The target is DRR08_17095, a UPF0235 family protein from Gammaproteobacteria. Its binding site spans several beta strands and nearby loops, and the binder is a nanobody. All the structures and outcomes described here are computed, with each predicted complex judged at its interface rather than measured in an experiment.

Target sequence: MDNYQLPITNYQLPITNYQLPITKNGEKVMTFYHWEGEDLVLFVHVQPRASRAGIVGVHGDKLKVKITSAPVDGQANADVCKLFSKVFGVAKSRIVLRSGHTSRDKCFCIKSPKNLPDLIASPMRISR

Starting nanobody: EVQLVESGGGLVQAGGSLRLSCVASGISISTSAMAWYRQPPGNERDWVATIEGSITIYADSVKGRFTVSRDNAKNTLYLQMNSLEPEDTATYYCWDFRRRIWGQGTLVTVSS

A model of the two together, with the target as the first chain:
């Protein structure tokens, strides 16, 4: 991991504490995101054919986003990647669609996001 | 109740091959997005591969060496691992994206 993965001031173990608590019980889907180290995993619901792209908000256990394109597979995924690239401050190559290629319910991984919307807490940001 | 049970782990020499299985109950894997993850000793879980319908995707570190597949009749997810390297040593977990549940894991140790 680069020097940002382990905060320059504290590289110990805080990241490993985040990836497990919600899902290890198998009971509740608590939120629309979790961390895998410095990588952010997002559960997203996509609303196509909107007048402009953007994050709408948290709806249940998903982050609702809107995009302008029609709901055809490759274009919708590309548009969400474009939106997330701007929102999280990373190149599109650092955004991986992990599931939902043909579904409005998608799971994305944002590798080491540089920026976070207020909806997402980061232990690395907090510790810095 | 939904359960995922991995098996097939073991000790294998570098360059070798191993096939992992994940048997699902309480869900039909034919319509689910499923994934393999791995957790190296002392490290966090890393995503390895996803299968959803006919679509498969892989982490860069395993492309060309690992193949995810499924047998819908057996409700079983597979991970074929070829050209294994010591850094592939990990506990391997299957994951259901819709229900966000993990299996119990199966340990793979790759000796140099």
């Amino acid at each position: 991991m680069d020097n940002y993965q382990l905060p320059i001031t504290n590289y110990q173990l805080p990241i490993t504490n985040y990836q497990l608590p919600i899902t290890k019980n198998g009971e509740k889907v608590m939120t629309f995101y979790h961390w895998e180290g410095e990588d952010l995993v997002l559960f997203v619901h996509v609303q196509p054919r909107a007048s402009r792209a953007g994050i709408v908000g948290v709806h249940g256990d998903k982050l609702k986003v809107k995009i302008t394109s029609a709901p055809v597979d490759g274009q919708a995924n590309a548009d969400v990647c474009k939106l997330f690239s701007k929102v999280f401050g990373v190149a599109k190559s650092r955004i991986v669609l992990r599931s939902g290629h043909t579904s409005r319910d998608k799971c994305f991984c944002i590798k080491s996001p540089k920026n976070l919307p207020d909806l997402i807490a980061s232990p690395m940001r907090i510790s810095r | 109740e939904v359960q995922l049970v991995e098996s097939g782990g073991g000790l294998v020499q570098a360059g070798g091959s191993l096939r992992l299985s994940c048997v699902a109950s309480g869900i039909s894997i034919s319509t689910s997005a499923m994934a393999w993850y791995r957790q190296p000793p002392g490290n966090e879980r890393d995503w390895v591969a996803t299968i959803e319908g006919s679509i498969t995707i892989y982490a860069d570190s395993v492309k060309g060496r690992f193949t995810v597949s499924r047998d819908n009749a057996k409700n079983t997810l597979y991970l074929q691992m070829n050209s294994l390297e010591p850094e592939d040593t990990a506990t391997y977990y299957c994951w259901d994206f819709r229900r966000r549940i993990w299996g119990q894991g199966t340990l793979v140790t790759v000796s140099s």

Residues are numbered sequentially along each chain, not by an antibody scheme. At the start, the nanobody's CDR2 loop lies along target Arg98 to His101, while CDR3 reaches across to target Phe43 and Asp61. Framework residues Tyr37, Glu44 and Trp47 also touch the target. Each variant is made from the running best, initially this starting design, and compared with it.

## Position 50

Q: What does tyrosine in place of the binder's Thr50 do?

A: The modelled interface deteriorates sharply. In CDR2, Thr50 rests against target Arg98 and hydrogen bonds to its backbone. With tyrosine, no reliable binding arrangement emerges, perhaps because the large ring cannot fit where the small threonine sits.

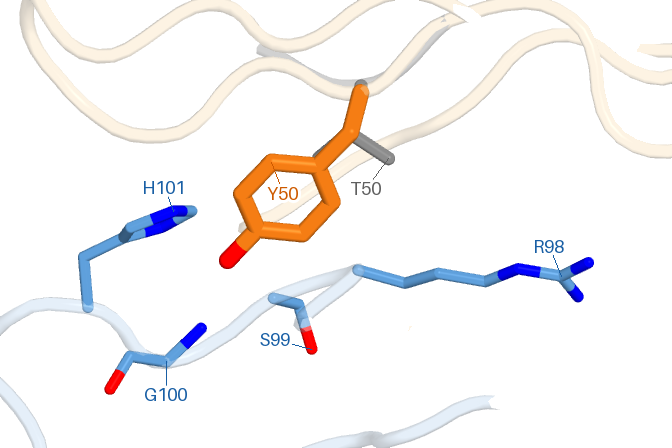
Tyrosine in place of Thr50, overlaid on the earlier pose near target Arg98 to His101, with the old side chain gray, the new one orange and target residues blue. Here and below, any dashes link polar atoms that lie close in one sampled model; the text counts only contacts that most of the models share.

## Position 100

Q: How does the binder fare with glutamine in place of Arg100, in CDR3?

A: It is predicted to bind much more weakly. Arg100 forms a salt bridge with target Asp61, lies against target Phe43, and hydrogen bonds to the backbone of target Thr31 and Asp61. The variant has no dependable pose. Glutamine can donate hydrogen bonds, but probably lacks the necessary reach and charge.

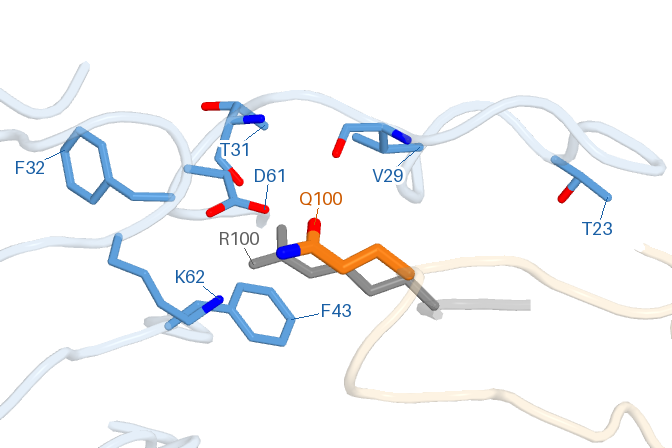
Glutamine in place of Arg100, with target Thr31, Phe43, Asp61 and Lys62.

## Positions 52 and 57

Q: What if CDR2 carries glutamine in place of Glu52 and valine in place of Ile57?

A: The pair is computed to be highly unfavorable. Glu52 hydrogen bonds to the backbone of target Gly100 and His101, while Ile57 sits against target Arg98 and His101. Both replacements look mild, removing a charge and a methyl group, yet the complex becomes uncertain. This variant cannot separate their effects.

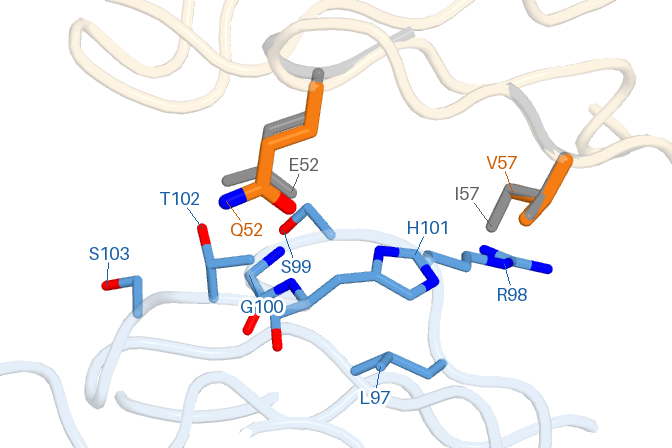
Glutamine in place of Glu52 and valine in place of Ile57, overlaid on the earlier pose beside target Leu97 to Ser103.

## Positions 57 and 100

Q: What follows from serine in place of binder Ile57 and leucine in place of Arg100?

A: The combination is predicted to be very damaging, leaving no convincing pose. Serine offers less nonpolar surface to target Arg98 and His101, and leucine cannot pair with target Asp61. Losing the arginine may be enough to explain the result.

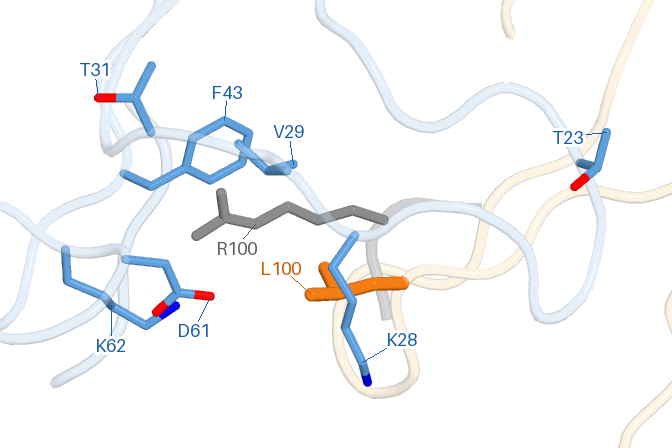
Leucine in place of Arg100, with target Thr31, Phe43, Asp61 and Lys62.

## Positions 97 and 100

Q: How does CDR3 respond to lysine in place of Phe97 and isoleucine in place of Arg100?

A: The modelled interface deteriorates greatly. The Phe97 ring lies against target Arg98, Ser99 and Cys107. Lysine would bring positive charge near that target arginine, while isoleucine gives up the salt bridge to target Asp61. Either could explain why the binder can no longer be placed reliably.

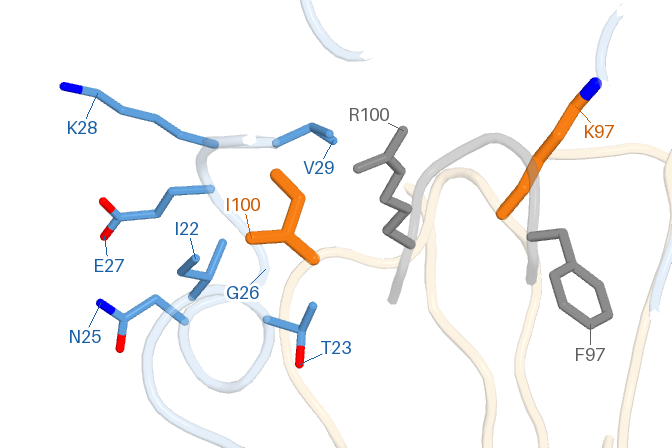
Lysine in place of Phe97 and isoleucine in place of Arg100, overlaid on the earlier pose with target Ile22, Thr23 and Asn25 to Val29.

## Positions 52 and 95

Q: What about glycine in place of the binder's Glu52, with leucine in place of Trp95?

A: Together they are predicted to be strongly deleterious, and no clear pose remains. Trp95, in CDR3, only grazes target Phe43, though it may support the binder's own structure. Glycine removes the side chain that meets target Gly100 and His101. Both losses could matter.

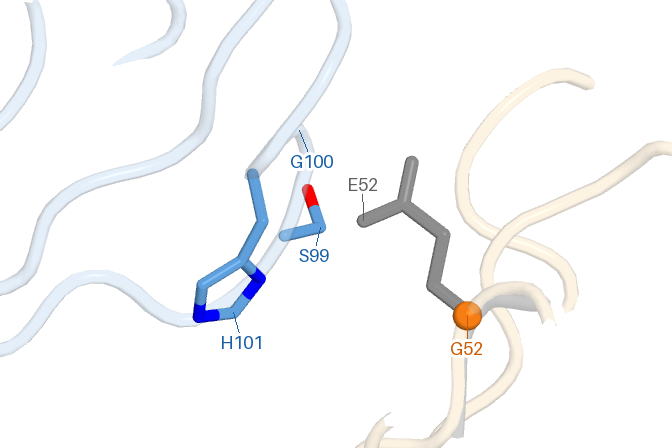
Glycine in place of Glu52, overlaid on the earlier pose beside target Ser99, Gly100 and His101.

## Positions 33 and 99

Q: What happens with serine in place of binder Ala33 and leucine in place of Arg99?

A: The modelled interface improves, and this variant becomes the running best. In CDR1, Ala33 only brushes target Ser99, whereas serine adds a hydroxyl and hydrogen bonds to it. Binder position 99, in CDR3, has no lasting target contact before or after. The pose shifts, and binder Tyr37 loses its hydrogen bond to target Glu36. The new serine bond is a plausible source of the gain, but the leucine could contribute indirectly.

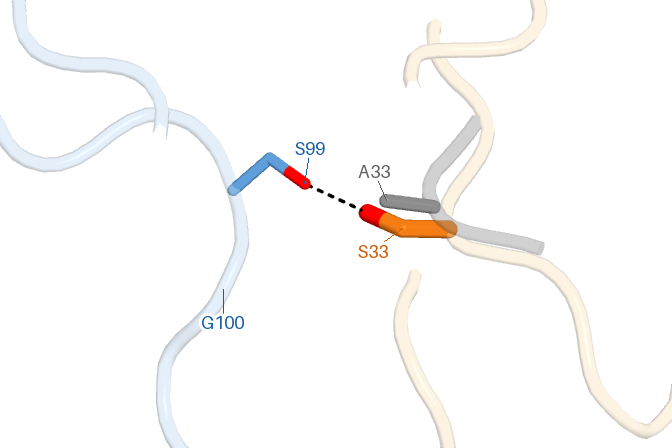
Serine in place of Ala33, with target Ser99 and Gly100.

## Positions 97 and 100 again

Q: How do tryptophan in place of binder Phe97 and asparagine in place of Arg100 fare?

A: This variant is predicted to bind far more weakly, with no trustworthy pose. Tryptophan remains aromatic but may crowd the patch around target Ser99, and asparagine is short and neutral where arginine reaches target Asp61.

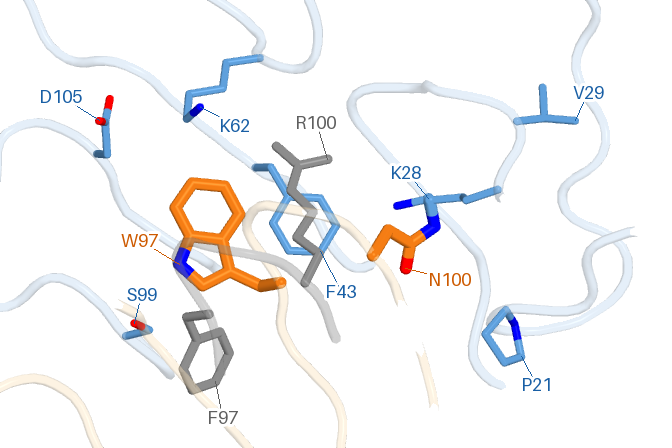
Tryptophan in place of Phe97 and asparagine in place of Arg100, with target Phe43, Lys62, Ser99 and Asp105.

## Positions 33 and 57

Q: What comes of alanine back in place of binder Ser33, plus threonine in place of Ile57?

A: The change is computed to be unfavorable. The hydrogen bond to target Ser99 disappears, and threonine only skims target Arg98 and His101. As the pose shifts, binder Tyr37 regains its bond to target Glu36, which apparently does not compensate. The cost could lie in the lost serine, the more polar position 57, or both.

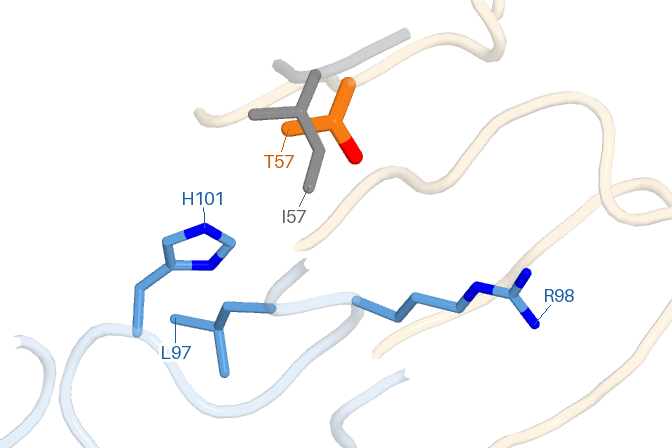
Threonine in place of Ile57, with target Leu97, Arg98 and His101.

## Position 52

Q: What does asparagine in place of the binder's Glu52 do by itself?

A: It is predicted to be severely damaging. In the running best, Glu52 hydrogen bonds to the backbone of target Gly100 and His101, and to the histidine's side chain. The variant docks differently, with Asn52 against target Phe43 and bonded to target Lys62 and the Asp61 backbone. A shorter, neutral side chain seems unable to hold the original loop.

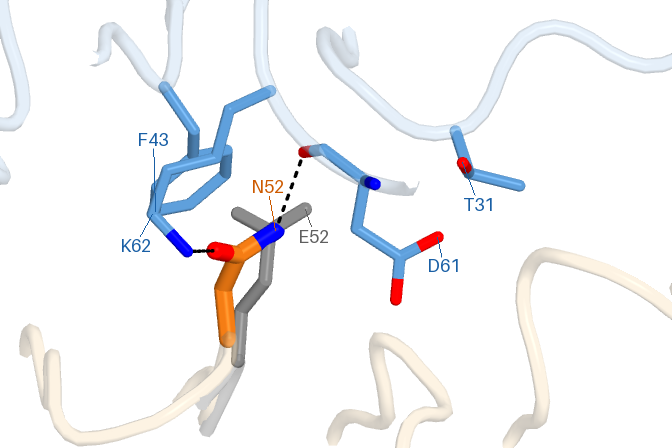
Asparagine in place of Glu52, with the old binder overlaid on the new pose near target Thr31, Phe43, Asp61 and Lys62.

## Positions 52 and 97

Q: What is the effect of serine in place of binder Glu52 and tyrosine in place of Phe97?

A: The modelled interface deteriorates badly, and the pose becomes unclear. Serine is probably too short to reproduce glutamate's bonds to target Gly100 and His101. That clouds any verdict on tyrosine, which adds a hydroxyl to the ring that meets target Cys107.

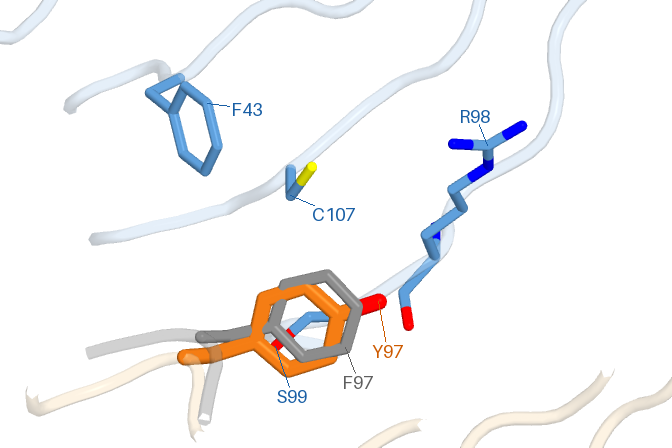
Tyrosine in place of Phe97, overlaid on the earlier pose with target Phe43, Arg98, Ser99 and Cys107.

## Positions 52 and 100

Q: Suppose the binder has arginine in place of Glu52 and tyrosine in place of Arg100?

A: The result is computed to be very unfavorable, with no credible docking arrangement. One replacement reverses the charge facing target Gly100 and His101, and the other removes the charge facing target Asp61. Two polar anchors are probably lost at once.

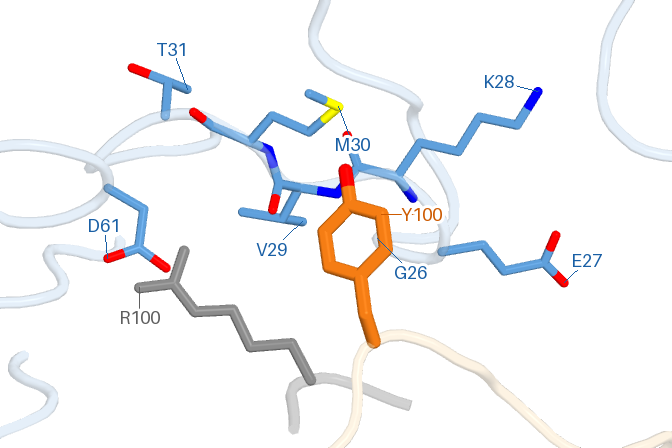
Tyrosine in place of Arg100, overlaid on the earlier pose with target Gly26 to Thr31 and Asp61.

## Positions 29 and 57

Q: What about valine in place of both Ile29 and Ile57 in the binder?

A: The pair is predicted to be beneficial, and both join the running best. Position 29, in CDR1, makes no consistent target contact with either side chain. Val57 gives up isoleucine's packing against target Arg98 and His101, keeping only a light touch on target Leu97 and His101. The pose shifts, bringing binder Glu52 against target Ser99.

These contacts do not clearly explain the gain, and neither valine can take sole credit. The result does suggest that glutamine was the trouble in the earlier pairing of Gln52 with Val57.

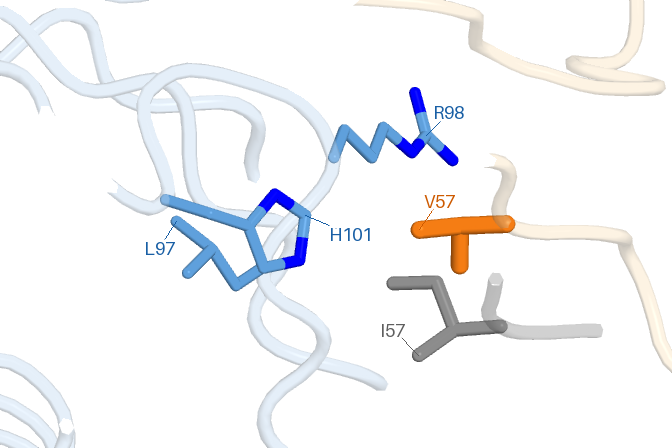
Valine in place of Ile57, with target Leu97, Arg98 and His101.

## Positions 50 and 100

Q: How does the binder take aspartate in place of Thr50 and histidine in place of Arg100?

A: It is predicted to bind much more weakly, and its placement becomes uncertain. Aspartate might seem a good partner for target Arg98, but threonine's hydrogen bond goes to that residue's backbone. Histidine, shorter and mostly neutral, is probably a poor substitute opposite target Asp61.

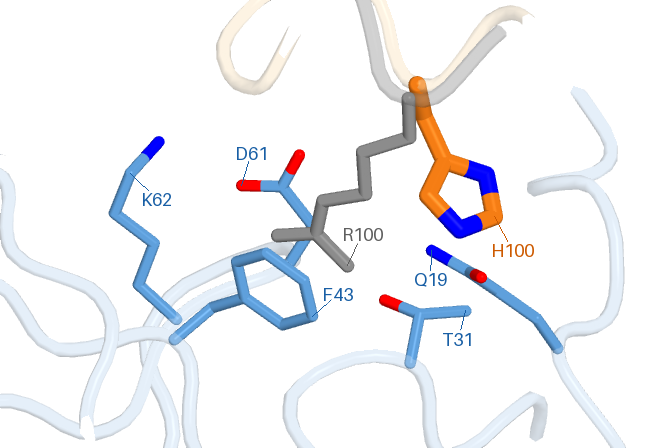
Histidine in place of Arg100, overlaid on the earlier pose with target Thr31, Phe43, Asp61 and Lys62.

## Positions 52 and 55

Q: What happens in CDR2 with leucine in place of Glu52 and valine in place of Ile55?

A: These replacements are predicted to be highly deleterious, yielding no reliable complex. Leucine's side chain cannot hydrogen bond to target Gly100 or His101, and valine trims a side chain that leans on that histidine. Their separate costs are unknown.

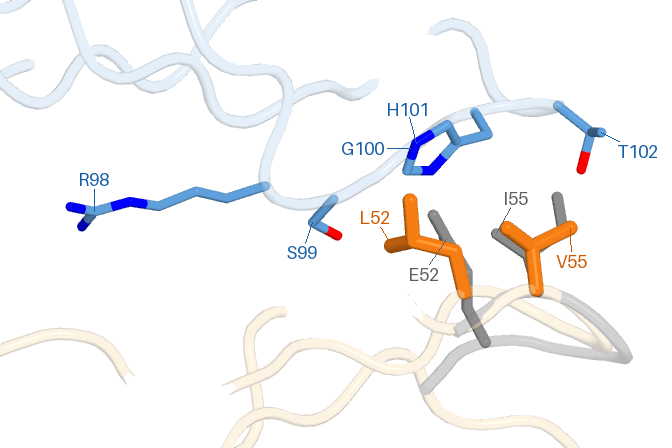
Leucine in place of Glu52 and valine in place of Ile55, overlaid on the earlier pose beside target Arg98 to Thr102.

## Position 55

Q: What does tryptophan in place of the binder's Ile55 do?

A: It is predicted to be advantageous and is carried forward. Isoleucine contacts only target His101, while tryptophan spreads across target Leu97, Arg98, Ser99 and His101. The pose shifts, and binder Glu52 loses its packing against target Ser99 and its bond to the target His101 side chain, but keeps its backbone bonds. The broad ring's extra coverage seems to outweigh those losses.

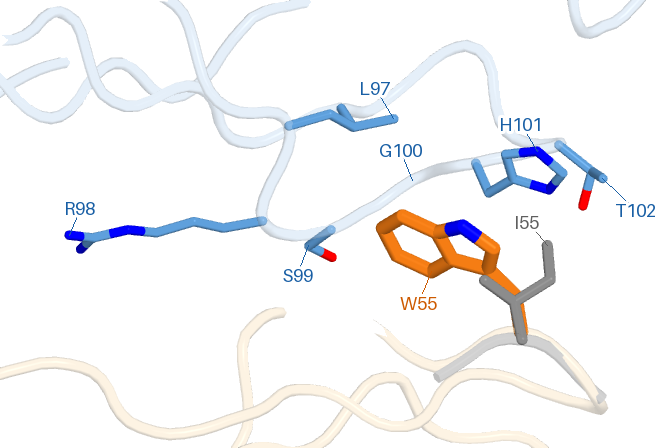
Tryptophan in place of Ile55, with target Leu97 to Thr102.

## The resulting design

The tryptophan variant is the best overall, with a confidently modelled interface that improves greatly on the start. It carries Val29, Ser33, Trp55, Val57 and Leu99.

Final nanobody: EVQLVESGGGLVQAGGSLRLSCVASGISVSTSSMAWYRQPPGNERDWVATIEGSWTVYADSVKGRFTVSRDNAKNTLYLQMNSLEPEDTATYYCWDFRLRIWGQGTLVTVSS

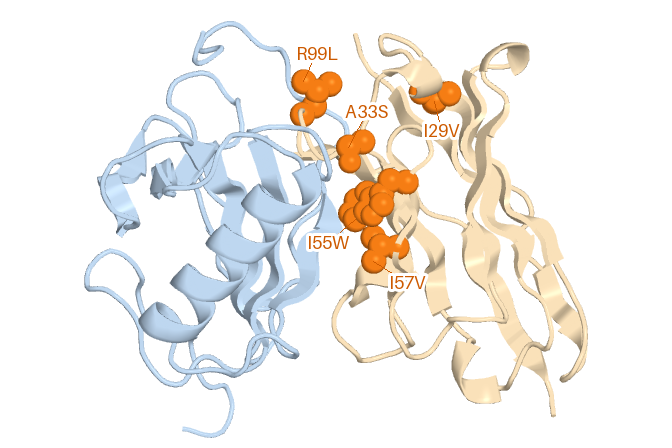
The whole final complex, with the target pale blue, the binder pale orange and side chains that differ from the start as orange spheres.

The predictions favor keeping two charged anchors on the binder: Glu52 for the backbone of target Gly100 and His101, and Arg100 for target Asp61 and its surroundings. Every variant that replaces either fares far worse, including a single replacement at each. Around target Arg98, the favored binder keeps a small Thr50 and aromatic Trp47 and Phe97, while its Glu44 bonds to the backbone of target Gly37. Of these, Phe97 is never changed alone, and Glu44 and Trp47 are untested.

The clearest predicted gain comes from a broad aromatic side chain at binder position 55. A small hydroxyl at 33 and a compact nonpolar residue at 57 also appear suitable, though that evidence comes from paired replacements. The predictions argue against a bulky ring at 50, against shortening or neutralizing either anchor and, more tentatively, against polar side chains at 57.